Reading an antibody interface on a mycobacterial hydrolase

The binder, an antibody Fv, covers a helix and neighbouring loops on an alpha/beta hydrolase from Mycobacteriaceae. Structures and effects on binding are all computed predictions, not measurements.

Target: VPCLPRLGASSHAEELGVDAGRLAVVGDSAGGSLAAGVALAARDRGGPAICAQVLLYPGLDRDMSAPSITLLADAPMLSRDDIEYLHSLADTGTDPYLVPAYATDLSGLPPTIVVTAGCDPIRDWGERYAERLRDTGVQTTCTRYPGMYHGFLMRSEATARARVAIAEVGGLLRAKFDNPLRF

Starting binder: VH: QVQLVQSGGGLVQPGGSLRVSCAASGFTLSEYWMDWVRQAPGKGFEWVGRSRSEEYGYTTEYAASVRGRFTISRHTSEDLLYLELNTVKTEDTAVYFCARPMFGILAGLLFPGAFDIWGQGTMVTVSS VL: DIQMTQSPSSVSASVGDRVIITCRASQGIYKYLAWYQQKPGRAPRLLIYDASTLQSGVPSRFSGRGSGTEFTLTINSLQPEDFATYYCQQDYLIIPTFGGGTKVEIK

Predicted structure:
Amino acid sequence: VPCLPRLGASSHAEELGVDAGRLAVVGDSAGGSLAAGVALAARDRGGPAICAQVLLYPGLDRDMSAPSITLLADAPMLSRDDIEYLHSLADTGTDPYLVPAYATDLSGLPPTIVVTAGCDPIRDWGERYAERLRDTGVQTTCTRYPGMYHGFLMRSEATARARVAIAEVGGLLRAKFDNPLRF
Amino acid sequence: QVQLVQSGGGLVQPGGSLRVSCAASGFTLSEYWMDWVRQAPGKGFEWVGRSRSEEYGYTTEYAASVRGRFTISRHTSEDLLYLELNTVKTEDTAVYFCARPMFGILAGLLFPGAFDIWGQGTMVTVSS
Amino acid sequence: DIQMTQSPSSVSASVGDRVIITCRASQGIYKYLAWYQQKPGRAPRLLIYDASTLQSGVPSRFSGRGSGTEFTLTINSLQPEDFATYYCQQDYLIIPTFGGGTKVEIK
């Protein structure tokens, strides 16, 4: 069951971007690929400066050979079959603004926060993207939350780990807004 | 029916000024990014500048060739877009088109696409 | 800036002919390429965007192909109203640039 249209309409980047010169992009799941795509486009195609990106269990890739896809194929909330169905709905070609993992160069992207859920088939996509970002010198925080399923931050049943994750992201963003870096 | 109707233009001496206007109908101008594109006689197109939508504070951007000399502005309630040409040079002689870029689909940050609506064009001739 | 190079600069053709116009970008622009038709004294008309998507109201004899740096516009079975100048445009960068144009003339 796809939830993609809701995330695009409710991007936190739009809400956080009210302050001139301090735009951050935030997205979860498919909205995470949208947020990362906006950051890439702002770098490459000329858009407003992005000072941070926050990627919550993001759908950044289409690589079905990632180990978490196999290990967690039957996970609750998002399964391998769900991912295959979602991929069948769109032809992305090789466009890195639709599939951020296809970008060949991640240098010059803004400081990045990645949150992954330990019991999520797409977990490794987010963690690999974070590693690629670090390899190019982008300041990157990546936290895996063990025992959590895809979408755990958006469930009505808040957990201690969800509360910790929200506090962590909020603290990092506050620090960034209060102490902007220039590169 | 969606359309852009232009007015103004004409003959101006080097160093002079004039204003070209673009009136929108069939859509709300404040919701859209709007561009100016010019075509010198017998030549191709050159992008001149852009005014972003109200959501983006009507911020503007200009080609290097006109920056500091041209100004894009809007009438906030009347669906009018203006291009003011100041300190004009003979190389500014062209037909000036206002044009509306298609919307992008990225997360509230519109990346302009192709121009789906064009005004009819306004000739500006800079001659001593 | 991305330089857009069109070829040929002009072509002479007869009604019913198949006409192919080529556009090359100086760097990769993925699918972010548009084609326009312009008749003398008129505003351009958008024909194709995203390299291959036909604009509403444009006849199906027009088609676009390409990605990366090489793109083509094809007119299958040229009609009398198709004699015009055709331009490509990249919309990959936020500041667009245009090709130099290809004039399609009656033979």

Numbering runs sequentially along each chain. Binder residues are labelled heavy or light; all others belong to the target.

1. Q: Heavy Ala107 grazes Ser11, Leu34 and Val38, heavy Gly108 makes no contact, heavy Leu109 rests on Leu23, Val38 and Pro48, and light Tyr30 lies against Asp95, Pro96 and Tyr97. What would you expect from heavy A107G, G108H and L109F with light Y30L?

A: Expect stronger binding; all four are kept. Light Leu30 retains only Tyr97, and the three heavy positions make no lasting contact. However, heavy Ile105 now meets Leu98 and heavy Leu110 meets Val38, so the gain may come from a resettled CDR-H3 loop.

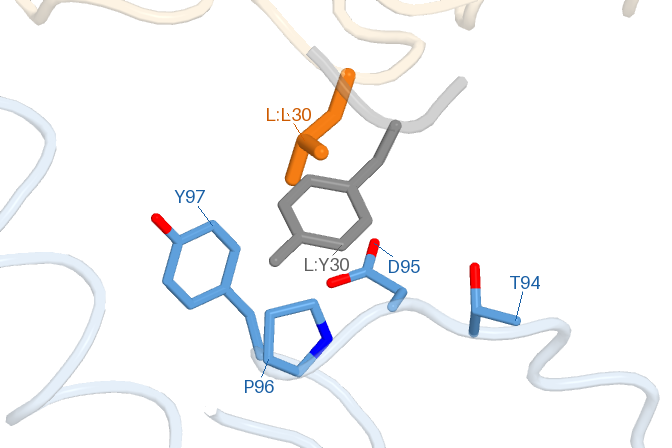
Light Y30L beside target Asp95, Pro96 and Tyr97, with the old side chain gray, the new one orange and the target blue. Throughout, dashed lines are the polar contacts of just the one model drawn; the description keeps to bonds found in a majority of the models.

2. Q: Heavy Phe109 has no steady partner, light Leu30 touches Tyr97, and light Leu93 touches Arg45. Light Tyr32 contacts both and hydrogen-bonds to Asp95. Where does heavy F109M with light L30S, Y32N and L93P stand against the running best?

A: Far behind, by prediction, with no reliable placement on the target. Smaller polar side chains probably uncover Tyr97, and proline may distort CDR-L3.

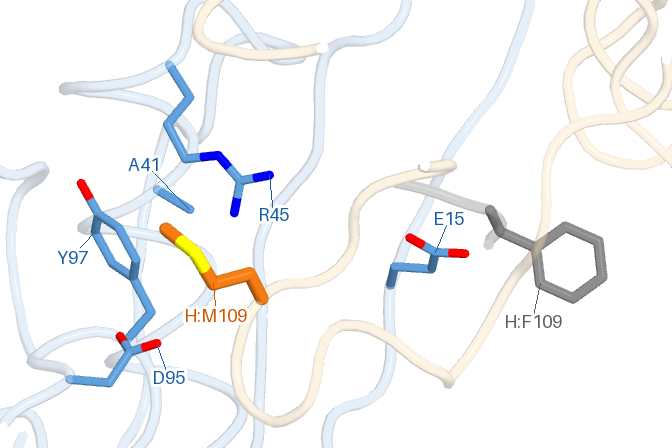
Heavy F109M overlaid on the earlier pose, with target Ala41, Arg45 and Tyr97.

3. Q: Heavy Ile105 touches Leu98, while heavy Leu106 brushes Leu34, Gly37, Val38, Ala41, Arg45 and Tyr97. After heavy I105F and L106E, how well does the binder bind?

A: Much less well, the model predicts, and its position becomes uncertain. Glutamate would shed water to enter a mostly nonpolar patch, a likely cost, though the bulkier heavy Phe105 may contribute.

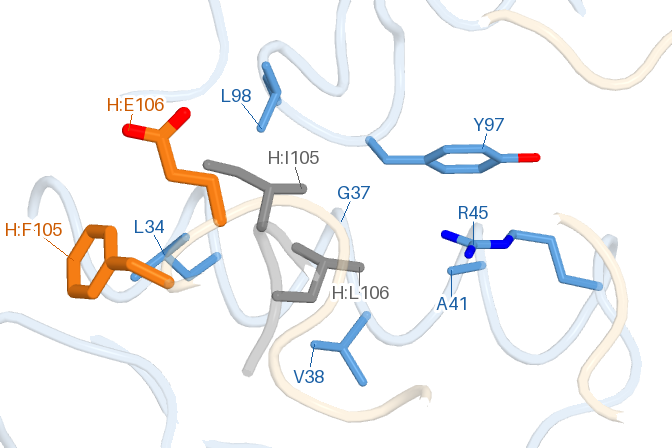
Heavy L106E and I105F overlaid on the earlier pose, near target Leu34, Val38 and Leu98.

4. Q: Heavy Leu106 still skims that patch, and light Leu30 rests on Tyr97. Does heavy L106K with light L30K favour binding or disfavour it?

A: It strongly disfavours predicted binding, leaving no dependable arrangement. Together with step 3, this suggests that neither charge suits heavy 106, although both variants carry another mutation.

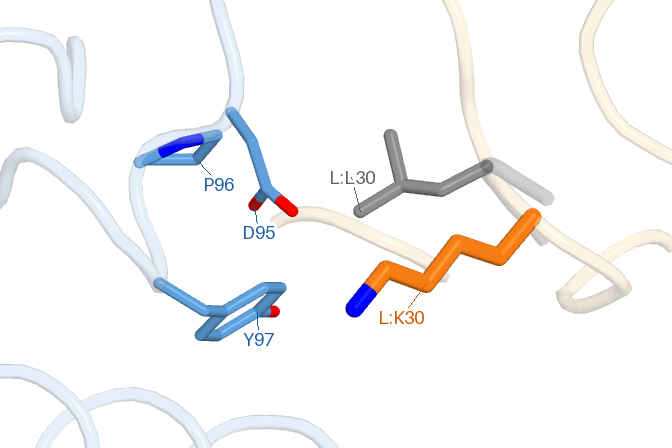
Light L30K beside target Asp95, Pro96 and Tyr97.

5. Q: Heavy Leu106 meets the patch only loosely, and heavy Leu29, heavy His108 and light Pro96 hold no contacts. Do heavy L29F, L106F and H108G with light P96L improve complementarity?

A: Yes, predicted binding improves, and this becomes the running best. Heavy Phe106 sits against Leu34, Gly37, Val38, Tyr97 and Leu98; the other three positions stay clear of the target. The binder shifts, bringing heavy Trp33 onto Gly46 and heavy Tyr56 onto Gly47 and Pro48. Step 1's new contacts disappear, as does light Tyr32's bond to Asp95. The broad ring plausibly fills the space that tiny Gly37 leaves on the helix.

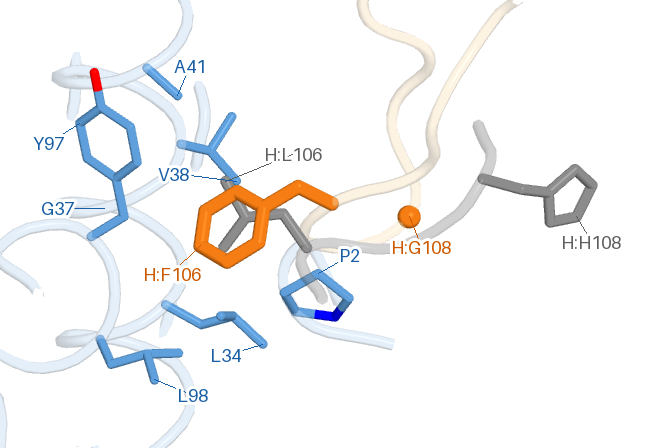
Heavy L106F and H108G with target Leu34, Gly37, Val38, Tyr97 and Leu98.

6. Q: Heavy Glu31 and Gly104 have no steady contacts, while heavy Phe106 fills its patch. Do heavy E31D, G104E and F106L impair binding?

A: Yes, predicted binding is impaired. Heavy Glu104 gains a salt bridge to Arg45 and heavy Asp31 touches nothing, but heavy Leu106 keeps only Val38 and Tyr97. The new charge pair apparently cannot repay the lost nonpolar contact.

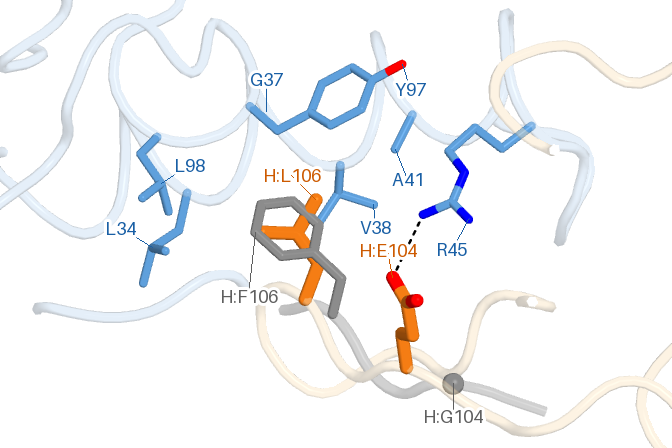
Heavy F106L and G104E near target Val38, Arg45 and Tyr97.

7. Q: Heavy Tyr56 lies on Gly47 and Pro48, which heavy Leu110 grazes, and heavy Phe106 spans Leu34 to Leu98. What would you expect from heavy Y56R, F106G and L110S?

A: Expect much weaker binding, with no trustworthy model of the complex. All three give up nonpolar surface, and glycine presumably leaves the patch at Gly37 empty.

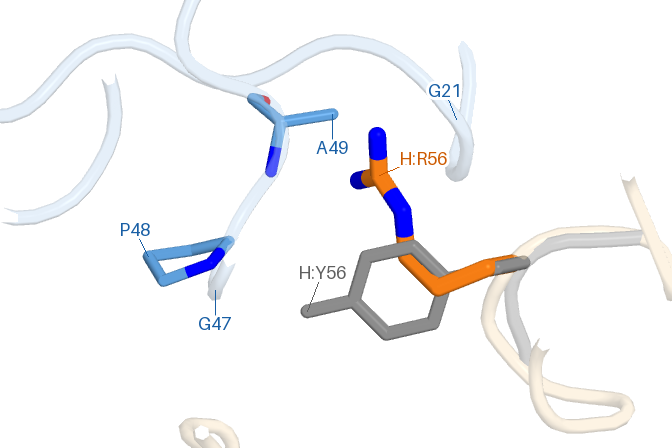
Heavy Y56R overlaid on the earlier pose, near target Gly47, Pro48 and Ala49.

8. Q: Heavy Trp33 covers Gly46 and Gly47, whereas heavy Gly104 and Ala114 make no contact. Where does the variant with heavy W33F, G104S and A114P stand?

A: Ahead of the running best in the prediction, so it takes over. Heavy Phe33 keeps Gly47, heavy Ser104 just reaches Arg45, and heavy Pro114 stays off the target. These contacts hardly explain the gain; proline may steady CDR-H3.

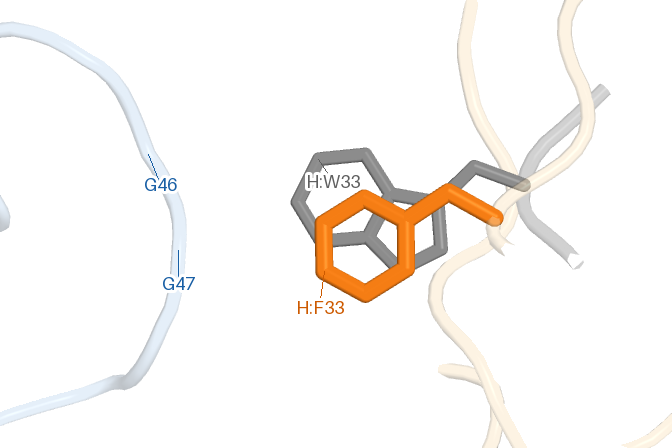
Heavy W33F beside target Gly46 and Gly47.

9. Q: Heavy Phe33 touches Gly47, heavy Gly107 skims Leu34 and Val38, light Tyr92 meets Tyr97, and light Leu93 meets Asp44. After heavy F33V and G107V with light Y92V and L93Y, how well does the binder bind?

A: Far less well, by prediction, and its placement is unresolved. Two contacting rings are lost, and a branched side chain at heavy 107 may crowd the helix.

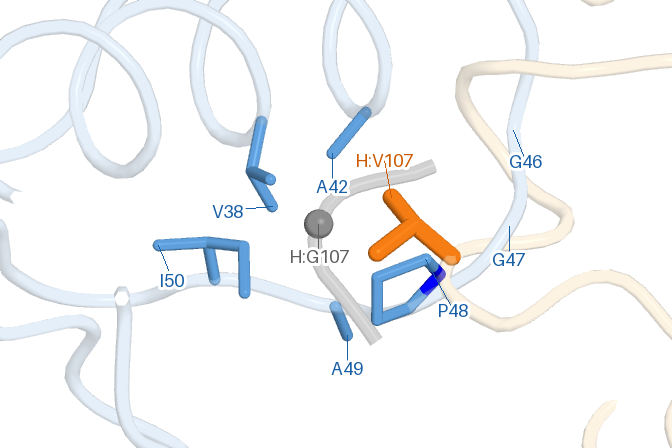
Heavy G107V overlaid on the earlier pose, with target Val38, Ala42 and Pro48.

10. Q: Heavy Arg52 hydrogen-bonds to the backbone of Gly47, and the backbone of heavy Pro112 bonds to Arg45. Do heavy R52L and P112Y favour binding or disfavour it?

A: They strongly disfavour it in the model, which finds no convincing fit. Leucine's side chain cannot hydrogen-bond, and replacing proline may loosen the backbone that receives Arg45. Either could be responsible.

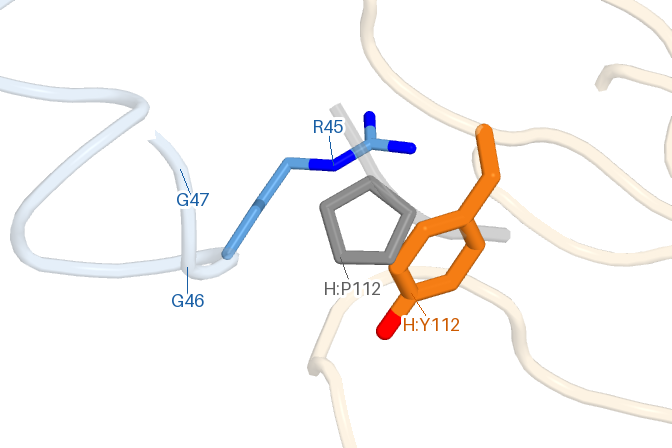
Heavy P112Y beside target Arg45, Gly46 and Gly47.

11. Q: Heavy Arg52 still bonds to Gly47, and heavy Tyr56 rests on Pro48. Do heavy R52T and Y56N improve complementarity?

A: Yes, modelled binding improves, and both are carried forward. Heavy Thr52 makes no lasting contact, while heavy Asn56 takes over the hydrogen bond to the Gly47 backbone. Arginine is thus replaceable here, perhaps because a shorter side chain supplies the bond with less loss of flexibility.

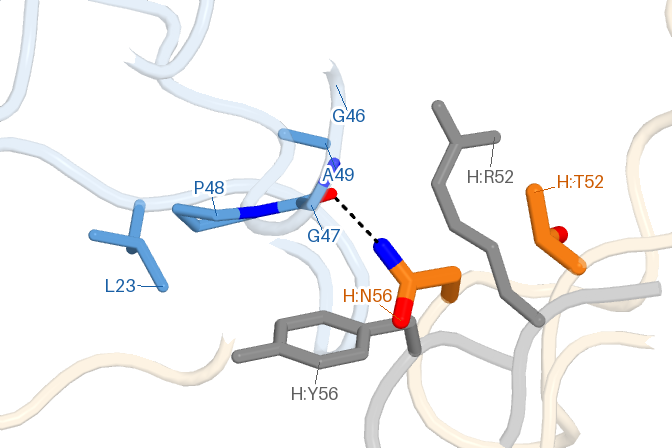
Heavy Y56N and R52T near target Gly47 and Pro48.

12. Q: Heavy Phe106 covers Leu34, Gly37, Val38 and Tyr97, and heavy Gly107 brushes Leu34 and Val38. Heavy Phe109 now nestles among Leu23, Val25, Val38 and Pro48. Do heavy F106E, G107K and F109Y impair binding?

A: Yes, severely, according to the prediction, and the docking is unreliable. Two charges and a hydroxyl would face nonpolar surfaces, probably without partners to replace water.

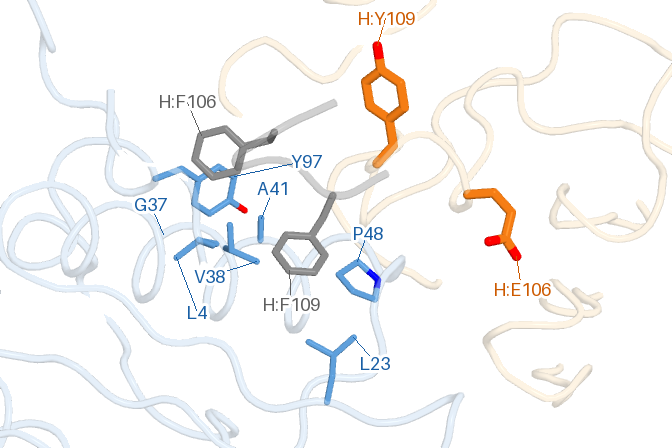
Heavy F109Y and F106E overlaid on the earlier pose, near target Leu23, Val38 and Tyr97.

13. Q: Heavy Glu55 grazes Ala20 and Gly21, and heavy Phe109 occupies its hollow. Light Tyr92 skims Asp44, Arg45 and Tyr97, and light Leu93 touches Asp44. What would you expect from heavy E55R and F109K with light Y92P and L93F?

A: Expect far weaker binding, with no settled orientation. Lysine likely suits the oily hollow poorly, and proline may bend CDR-L3 away from Arg45.

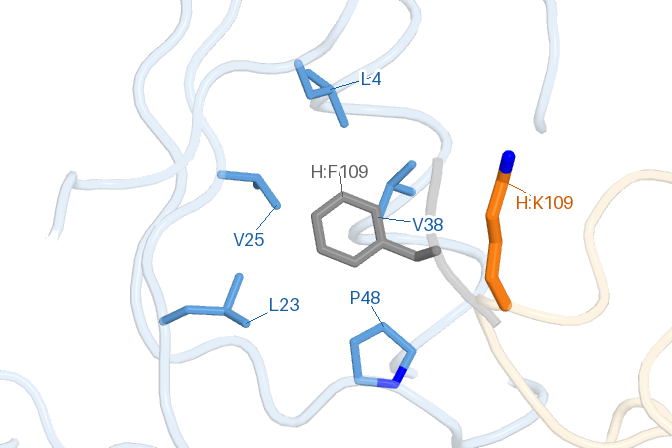
Heavy F109K overlaid on the earlier pose, among target Leu23, Val25, Val38 and Pro48.

14. Q: Heavy Asn56 bonds to Gly47, heavy Phe106 and Gly107 face the helix, and heavy Leu110 brushes Gly47 and Pro48. Where does the variant with heavy N56Y, F106I, G107E and L110G stand?

A: Far behind the running best, as computed, and it cannot be placed with confidence. Tyrosine served at heavy 56 earlier, but alongside heavy Arg52; now Gly47 may lack a partner. Losing the ring at heavy 106 and adding a neighbouring charge could also hurt.

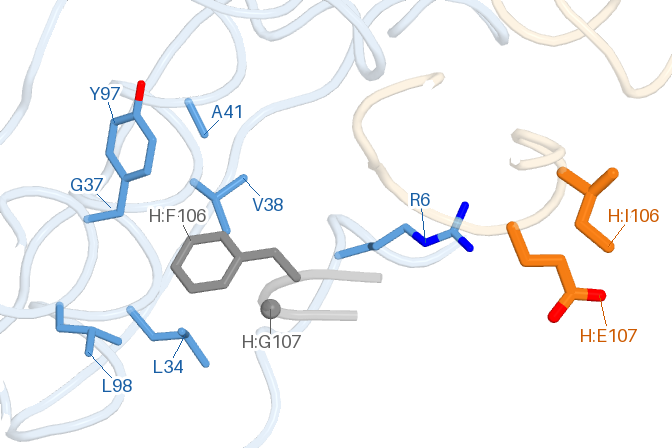
Heavy F106I and G107E overlaid on the earlier pose, near target Leu34, Gly37 and Val38.

15. Q: Heavy Arg50 grazes Arg45, heavy Asn56 holds Gly47, and heavy Phe106 and Phe109 flank Val38. After heavy R50K, N56R, F106L and F109W, how well does the binder bind?

A: Much less well, the prediction says, with no clear binding position. Leucine probably underfills one patch, as in step 6, while tryptophan may overfill the other.

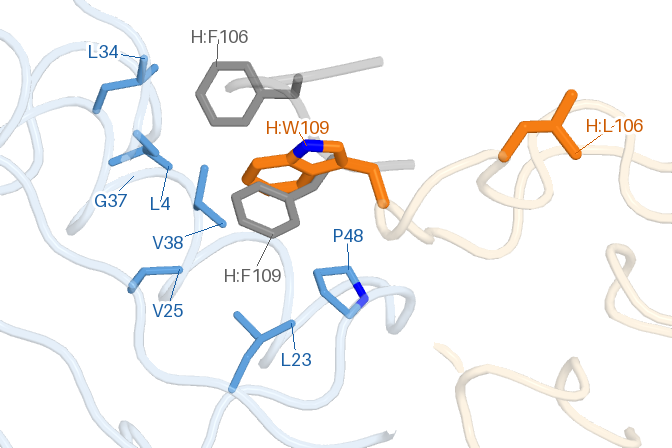
Heavy F109W and F106L overlaid on the earlier pose, near target Leu23, Leu34, Val38 and Pro48.

The best design comes from step 11. It has a confidently modelled interface and is predicted to bind far better than the start.

Final binder: VH: QVQLVQSGGGLVQPGGSLRVSCAASGFTFSEYFMDWVRQAPGKGFEWVGRSTSEENGYTTEYAASVRGRFTISRHTSEDLLYLELNTVKTEDTAVYFCARPMFSIFGGFLFPGPFDIWGQGTMVTVSS VL: DIQMTQSPSSVSASVGDRVIITCRASQGILKYLAWYQQKPGRAPRLLIYDASTLQSGVPSRFSGRGSGTEFTLTINSLQPEDFATYYCQQDYLIILTFGGGTKVEIK

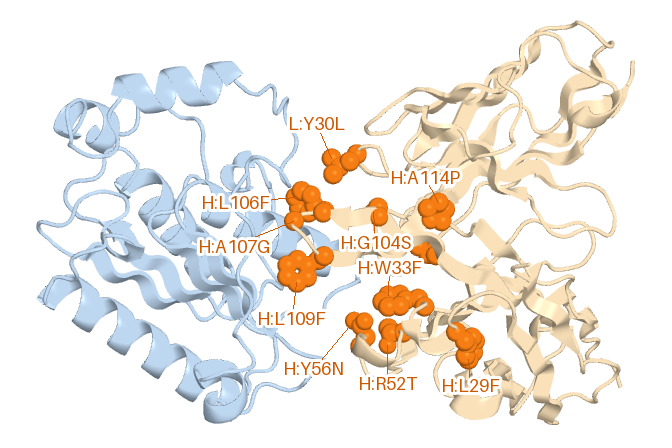
The final complex, with the target pale blue, the binder pale orange and side chains that differ from the start as orange spheres.

The predictions favour phenylalanines on both sides of Val38: heavy 106 against Leu34, Gly37 and Tyr97, and heavy 109 against Leu23, Val25 and Pro48. Heavy Phe111 covers Ala41 and Ala42, while light Leu30 and Tyr32 cover Tyr97. Arg45 is held by the backbone of heavy Pro112 and by light Asp91, which adds a salt bridge, and light Ile94 pairs backbone to backbone with Asp44. Gly47 suits a ring at heavy 33 and a hydrogen-bonding partner such as heavy Asn56.

The predictions argue against charge at heavy 106 or 109, shrinking heavy 106, bulk at heavy 107, proline at light 92 or 93, and replacing heavy Pro112. Because every step combines mutations, these preferences for individual positions remain inferences.